Side-chain swaps in a nanobody against the protease Prp

The target is the ribosomal processing cysteine protease Prp from Dialister micraerophilus: MIIVKLSYGKESLFCDKFSVSGHADAYSDSLGYDIVCASVSAIVLTTALGLRDVLKINGQFDSDIGILKVDLNKKSTKESEIIIQTMLEGLREISRQYPGRIKLIESRG

The starting binder is a 117-residue nanobody: DVQLVESGGGVVQPGGSLRLSCVASGYTFRFAYMGWYRQAPGKEREKVAHISSGGRTNYADSAKGRFTISRDESKNTVYLQMNSLRPEDTAAYYCRAAGFLGPLDYWGQGTLVTVSS

Predicted complex (target, then binder):
């Protein structure tokens, strides 16, 4: 299962941090790879590029085995929230098409 | 064409040191983690160390305290500094670059390290 965790500051309308971790366990013999993991990876990496390289937010962006972490270092903006909410819409669509593969968890505080 | 090219292997006496380099070409891995793996004759390939895109490191127990992984993003290169080498470290050493969920997963051709007296 892929776990998406989003963290909001106590008094902020904007996401400050998110992480994407785990595995979808949806390997396709006909494609030779995990179609859900590939789809999630494309959406999440595009989001990270938008935040770091388009909006140029000076945060921490770290990709490692089975996890990507984004920390906007309390520099989130309306624009960064639009990019993150767009990511979430894409991930929700994948989750509808592949039930039980993605879990979204939000926290405040 | 994406390529990972290892260098710096060779023959060294026990207690000696070597520095391996892996240069990536044909693509810049902005959000890839990179690592070193090794395979001794008749054994399975095993992780030695890896480094996240943000610079966090992780080592196999056999490498801790002796080996140091680092990366230089300006040169698109990852290094493995190997100190206090032992005969058990004799293996082919492979560089890897991978995305956090795939499908990005690239391997080098390997460089041979032989530790013998």
């Amino acid at each position: 299962m892929i776990i998406v965790k989003l963290s909001y500051g106590k008094e902020s309308l904007f996401c400050d941090k998110f992480s994407v971790s785990g595995h979808a366990d949806a390997y396709s013999d006909s494609l030779g790879y995990d179609i859900v993991c590939a789809s999630v990876s494309a959406i999440v990496l595009t989001t990270a590029l938008g935040l770091r390289d388009v909006l140029k937010i000076n945060g921490q962006f770290d990709s490692d085995i089975g996890i990507l972490k984004v920390d906007l270092n309390k520099k989130s903006t309306k624009e960064s929230e639009i990019i993150i909410q767009t990511m979430l819409e894409g991930l929700r669509e994948i989750s509808r098409q592949y039930p039980g593969r993605i879990k979204l968890i939000e926290s405040r505080g | 064409d994406v390529q990972l090219v290892e260098s710096g292997g060779g023959v060294v006496q026990p207690g000696g040191s070597l520095r391996l380099s892996c240069v990536a070409s044909g693509y810049t891995f902005r959000f890839a983690y990179m690592g070193w793996y090794r395979q001794a004759p008749g054994k399975e390939r095993e992780k030695v160390a890896h480094i996240s895109s943000g610079g966090r490191t992780n080592y196999a127990d056999s490498a801790k305290g002796r080996f140091t992984i680092s990366r230089d993003e300006s040169k698109n290169t990852v290094y493995l500094q190997m100190n206090s080498l032992r005969p058990e470290d004799t293996a082919a050493y492979y560089c890897r670059a991978a995305g956090f969920l795939g499908p990005l997963d690239y391997w080098g051709q390997g460089t041979l390290v032989t530790v013998s007296s």

The site combines a largely nonpolar target helix, from Cys37 to Asp53, with a stretch of strand and turn from Phe61 to Leu68. The nanobody's CDR1 and CDR3 loops reach both, while CDR2 lies along the strand at the acidic Asp62 and Asp64. Numbering is sequential along each chain and follows no antibody scheme. All structures and outcomes here are computed, not measured.

Each step alters the template, meaning the best design so far. Swapped residues always belong to the binder, and the partners they touch belong to the target.

Step 1 is G102S in CDR3, where the glycine backbone hydrogen-bonds to target Ser41. Predicted binding after the swap is weaker, so the template stays. The serine only grazes Ser41, and binder Arg56 loses its salt bridge to Asp64. Glycine may allow a backbone shape that serine adopts less easily.

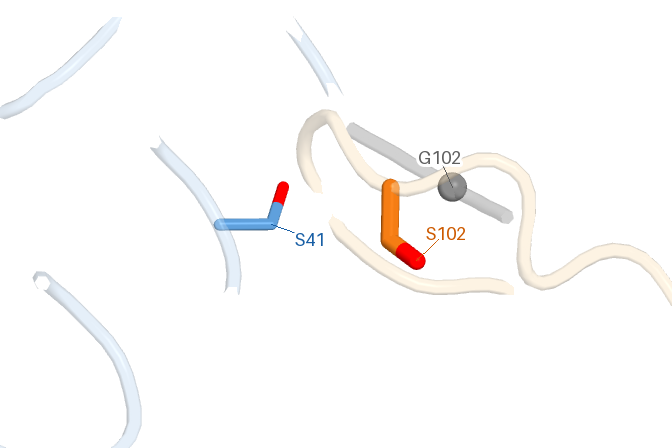
G102S beside target Ser41, with the old side chain gray, the new one orange and target residues blue. In every panel, a dashed line is a polar contact in that particular model; the discussion ignores those that don't recur across predictions.

Step 2 is F31L/Y33I/G99D/L104F. In CDR1, Phe31 rests against target Leu45, Ala48, Leu49, Arg52 and Phe61, and Tyr33 against Asp64 and Ile65. In CDR3, Gly99 and Leu104 have no steady partner. The computed outcome is positive for binding, and this becomes the template. Leu31 keeps the old contacts except Arg52, Ile33 adds Ser63, Asp99 hydrogen-bonds to Ser41, and Phe104 stays free. Binder Glu73 gains a salt bridge to Arg52, while binder Gly102 loses its bond to Ser41. The step alone cannot apportion credit.

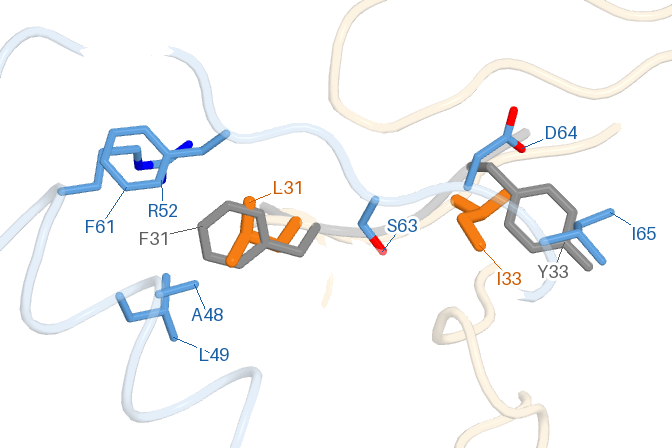
F31L and Y33I with target Ala48, Leu49, Arg52, Phe61 and Ser63 to Ile65.

Step 3, D99N, replaces the aspartate bonded to target Ser41 with its neutral amide. Per the model, this probably leaves recognition intact, and the template keeps Asp99. Asn99 leans on Leu45, and binder Gly102 regains its bond to Ser41, so one contact may compensate for another.

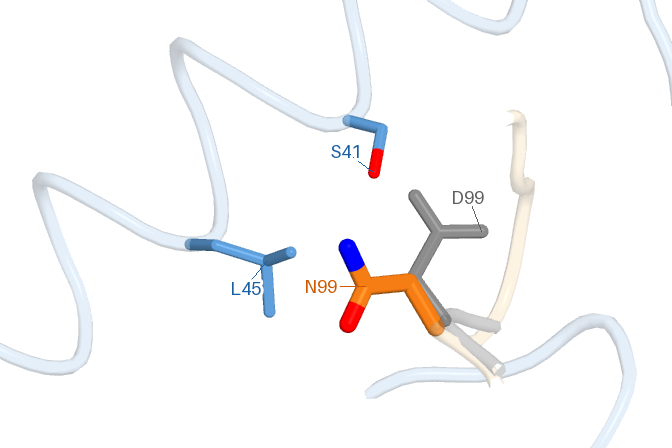
D99N with target Ser41 and Leu45.

Step 4 is R30L/I33W/L101V/P103F. Arg30 touches target Leu49 and pairs with Asp53, Ile33 covers Ser63 to Ile65, Leu101 meets Cys37, Val40 and Ser41, and Pro103 sits on Ala38. In this variant, the modelled bond with the target is weaker than in the template, and the swaps are dropped. Leu30 cannot form the salt bridge, Trp33 misses Ser63, and the shorter Val101 misses Val40. Binder Glu73 also loses its salt bridge. New contacts, including Phe103 against the target's own Tyr33, apparently do not repay these losses.

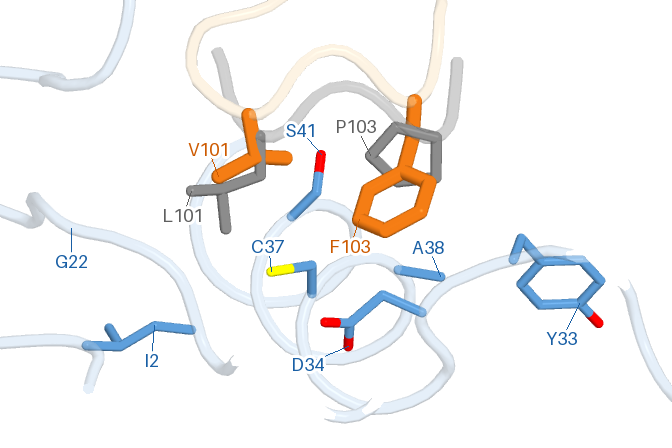
L101V and P103F near target Tyr33, Cys37, Ala38 and Ser41.

Step 5, P103N, changes only the proline on target Ala38. It is predicted to make the binder neither tighter nor looser, so Pro103 stays. Asn103 lies against Cys37 and Ala38 and hydrogen-bonds to their backbone. The cost of stripping water from the amide may cancel that gain.

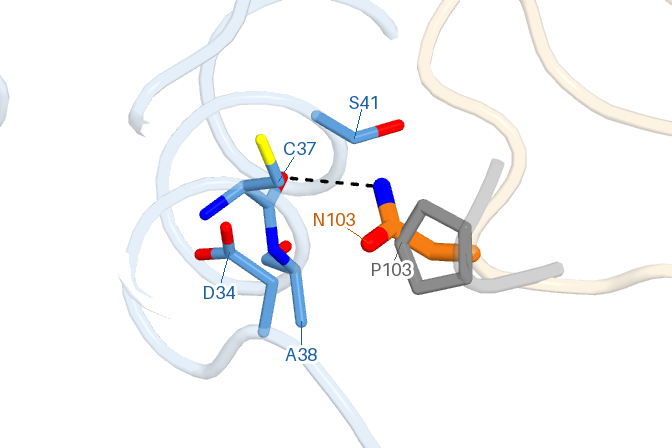
P103N with target Asp34, Cys37, Ala38 and Ser41.

Step 6 is S52V in CDR2, where the serine hydrogen-bonds to target Asp62 and touches Asp64. The variant's affinity is estimated to be far lower than the template's, and it is set aside. Valine touches Ser63 and Asp64 but has no hydroxyl for Asp62, and neighboring binder Ser53 loses its backbone pairing with Ser63. A branched, nonpolar group probably disturbs how the loop lies along this polar strand.

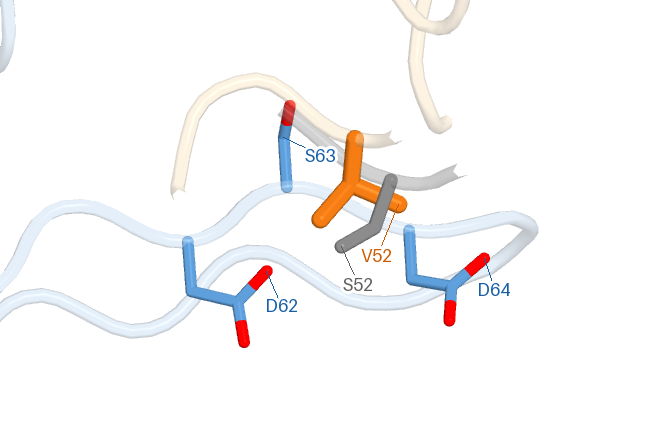
S52V with target Asp62, Ser63 and Asp64.

Step 7 is L31Y/I33L/S52N/F100Y. Leu31 lies on the target helix and Phe61, Ile33 on Ser63 to Ile65, and Ser52 on Asp62 and Asp64. Phe100 nestles among Val20, Ser41, Val44, Leu45, Ile67 and Leu68, its backbone bonded to Gly66. Predicted binding after these swaps is far weaker, and none is kept. The binder cannot be placed reliably, so there are no contacts to interpret. Crowding by the tyrosines is plausible but unproven.

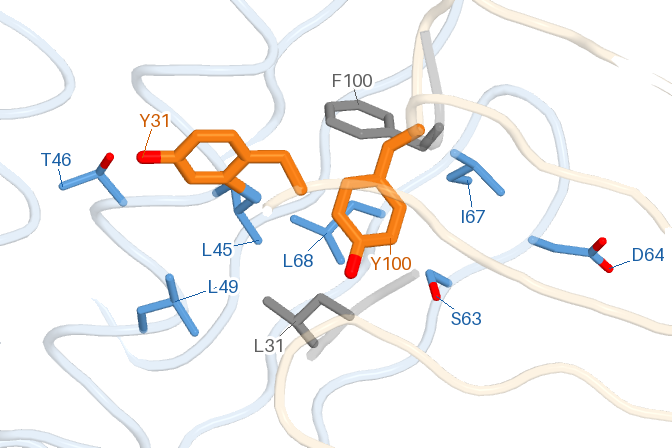
F100Y and L31Y with target Leu45, Leu49, Ser63, Ile67 and Leu68.

Step 8, F100N, replaces just the ring in that mostly hydrophobic pocket. Against the template, the computed outcome is strongly negative for binding, so Phe100 stays. Asn100 keeps the backbone bond to target Gly66 and hydrogen-bonds to Ser41, but the nonpolar packing disappears. Filling the pocket seems to matter much more than adding a polar contact.

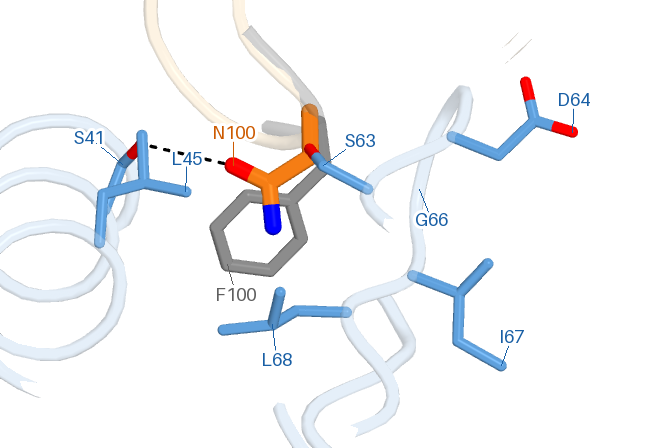
F100N with target Ser41, Leu45, Gly66, Ile67 and Leu68.

Step 9 is I33P, at the isoleucine covering target Ser63, Asp64 and Ile65. Per the model, recognition is probably unchanged, and the template keeps Ile33. Proline touches the same residues, suggesting that another compact aliphatic group can serve. A few contacts lapse elsewhere, including binder Asp99's bond to Ser41, without evident cost.

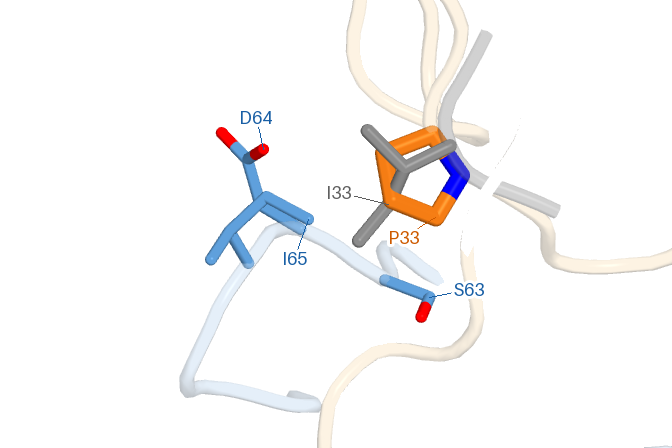
I33P with target Ser63, Asp64 and Ile65.

Step 10, A32Y, enlarges a CDR1 alanine that has no steady target contact. The modelled bond with the target is stronger, and the variant becomes the template. Tyr32 only brushes Leu45, but binder Leu31 now reaches Arg52 and binder Phe104 reaches Ala38. The benefit may be indirect, with the ring settling nearby loops against the helix.

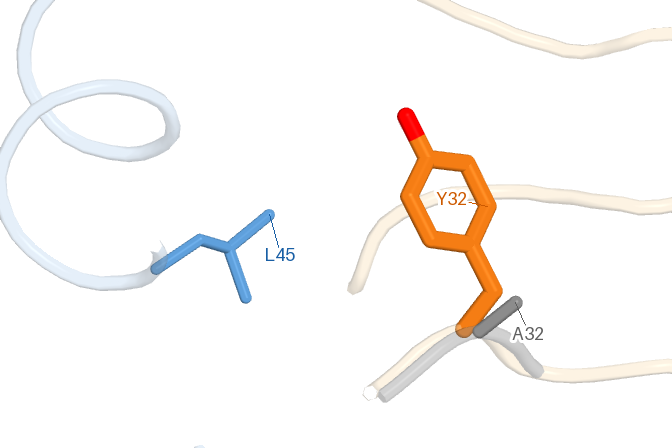
A32Y with target Leu45.

Step 11 is S53Y. This CDR2 serine hydrogen-bonds to target Asp62 and grips the backbone of Ser63 with both its own backbone and its hydroxyl. The swap is predicted to make a much looser binder and is discarded. Tyr53 touches Arg52, Phe61 and Ser63 but makes none of those bonds, and binder Leu31 loses Arg52 and Phe61. The ring probably both disrupts the strand pairing and displaces Leu31.

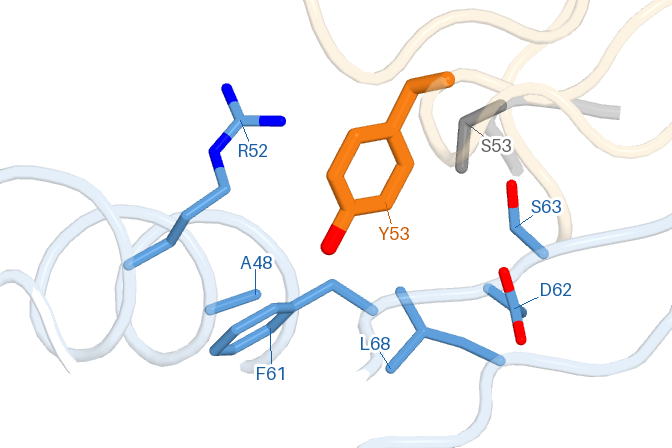
S53Y with target Arg52, Phe61, Asp62 and Ser63.

Step 12, I33R, puts a positive charge where isoleucine meets target Ser63 to Ile65. Affinity is estimated to be lower than the template's, so Ile33 remains. Arg33 forms a salt bridge with Asp64 but gives up Ser63, and binder His50 loses its hold on Asp64 and Ile65. The new charge pair appears to be worth less than the contacts it replaces.

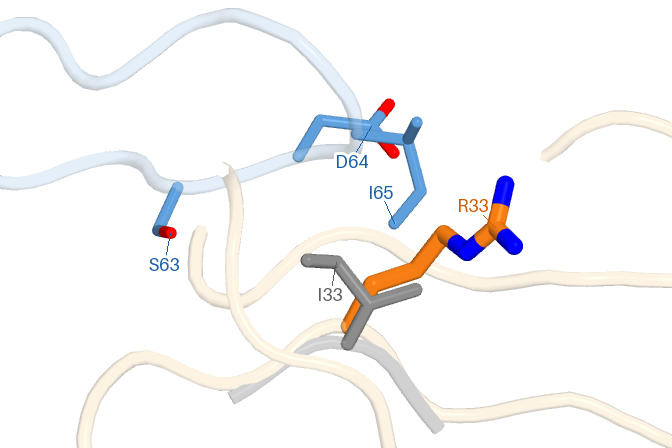
I33R with target Ser63, Asp64 and Ile65.

Step 13 is A98V, at a CDR3 alanine with no lasting contact to the target. Predicted binding after the swap is stronger, and Val98 joins the template. Valine has no steady partner either, so contacts do not explain the gain. It might brace the loop from within.

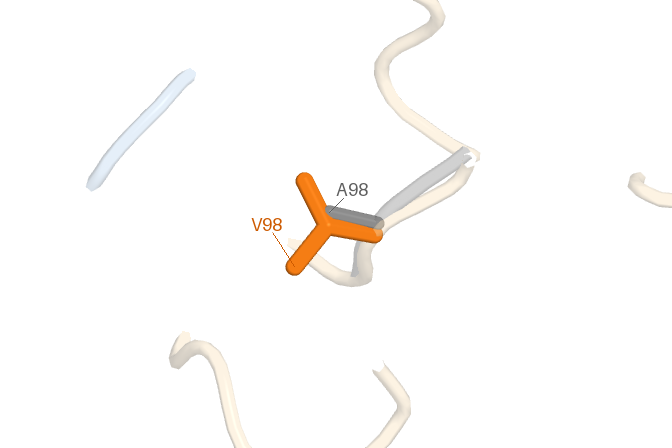
A98V, with no target residue close enough to be drawn.

Step 14, I33Y, restores the starting tyrosine in place of the isoleucine on target Ser63 to Ile65. The computed outcome is negative for binding, and the template is unchanged. Tyrosine touches Asp64 and Ile65 but misses Ser63, as tryptophan and arginine do, whereas proline retains it. This isolates an advantage for isoleucine in the current template, probably a closer fit at Ser63.

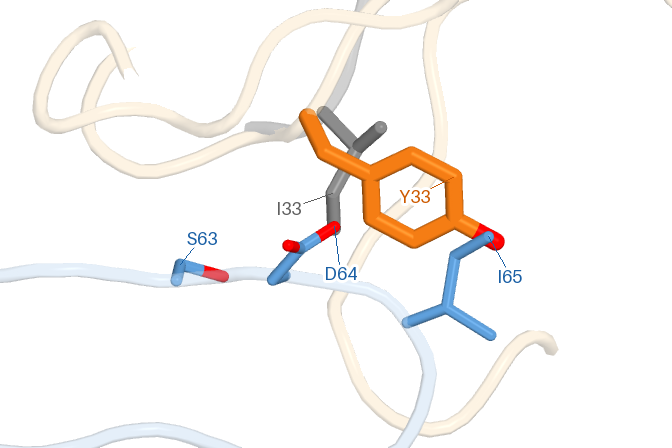
I33Y with target Ser63, Asp64 and Ile65.

Step 15, F100K, puts lysine in place of the ring held among target Val20, Val44, Leu45, Ile67 and Leu68. Per the model, this probably impairs recognition severely, and Phe100 is retained. No dependable binding arrangement emerges. Burying a charge is costly, and the result agrees with F100N in suggesting that the pocket needs a nonpolar occupant.

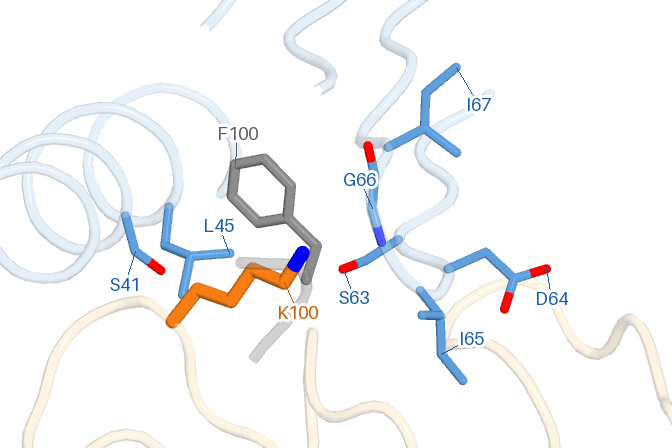
F100K laid onto the earlier design's pose, with target Ser41, Leu45 and Ser63 to Ile67.

Step 16 is R30T/S53R/G55I/R56W. Arg30 touches target Leu49 and pairs with Asp53, Ser53 bonds to Ser63, Gly55 has no steady partner, and Arg56 forms salt bridges with Asp62 and Asp64. The modelled bond with the target is far weaker, and the template stands. The variant's placement is too uncertain to read. Removing the salt-bridging arginines and the small Ser53 could each contribute.

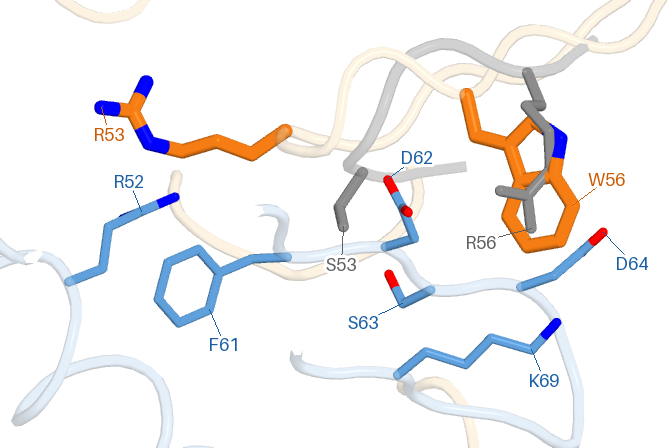
R56W and S53R with target Arg52, Phe61 to Asp64 and Lys69.

The best design overall carries F31L/A32Y/Y33I/A98V/G99D/L104F, from steps 2, 10 and 13. Its interface is modelled with confidence, and it is predicted to bind far better than the start.

Its sequence is: DVQLVESGGGVVQPGGSLRLSCVASGYTFRLYIMGWYRQAPGKEREKVAHISSGGRTNYADSAKGRFTISRDESKNTVYLQMNSLRPEDTAAYYCRAVDFLGPFDYWGQGTLVTVSS

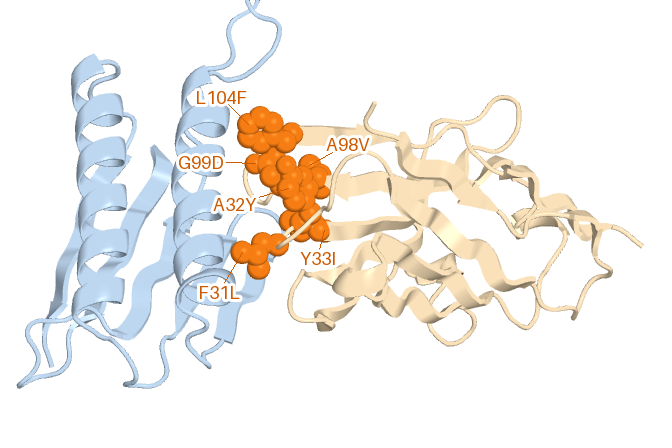
The whole final complex, with the target pale blue, the binder pale orange and side chains that differ from the start as orange spheres.

The predictions favor a binder that brings nonpolar side chains to the target helix and small polar ones to the strand. In CDR3, that means phenylalanine at 100 filling the hydrophobic pocket, with Leu101 on the helix and glycine at 102. In CDR1, the favored design has Leu31 against the helix and Phe61, and a compact aliphatic residue at 33 that reaches target Ser63. In CDR2, Ser52 and Ser53 hydrogen-bond to the strand, flanked by His50 and Arg56 at its aspartates. Binder Arg30 and Glu73 supply opposite charges for target Asp53 and Arg52.

Tyrosine at binder position 32 and valine at 98 improve predicted binding with little or no direct contact, while 99 and 103 each tolerate asparagine. The predictions argue against polar or charged residues at 100, long or aromatic ones at 33, serine at 102, and bulkier replacements for the serines at 52 and 53.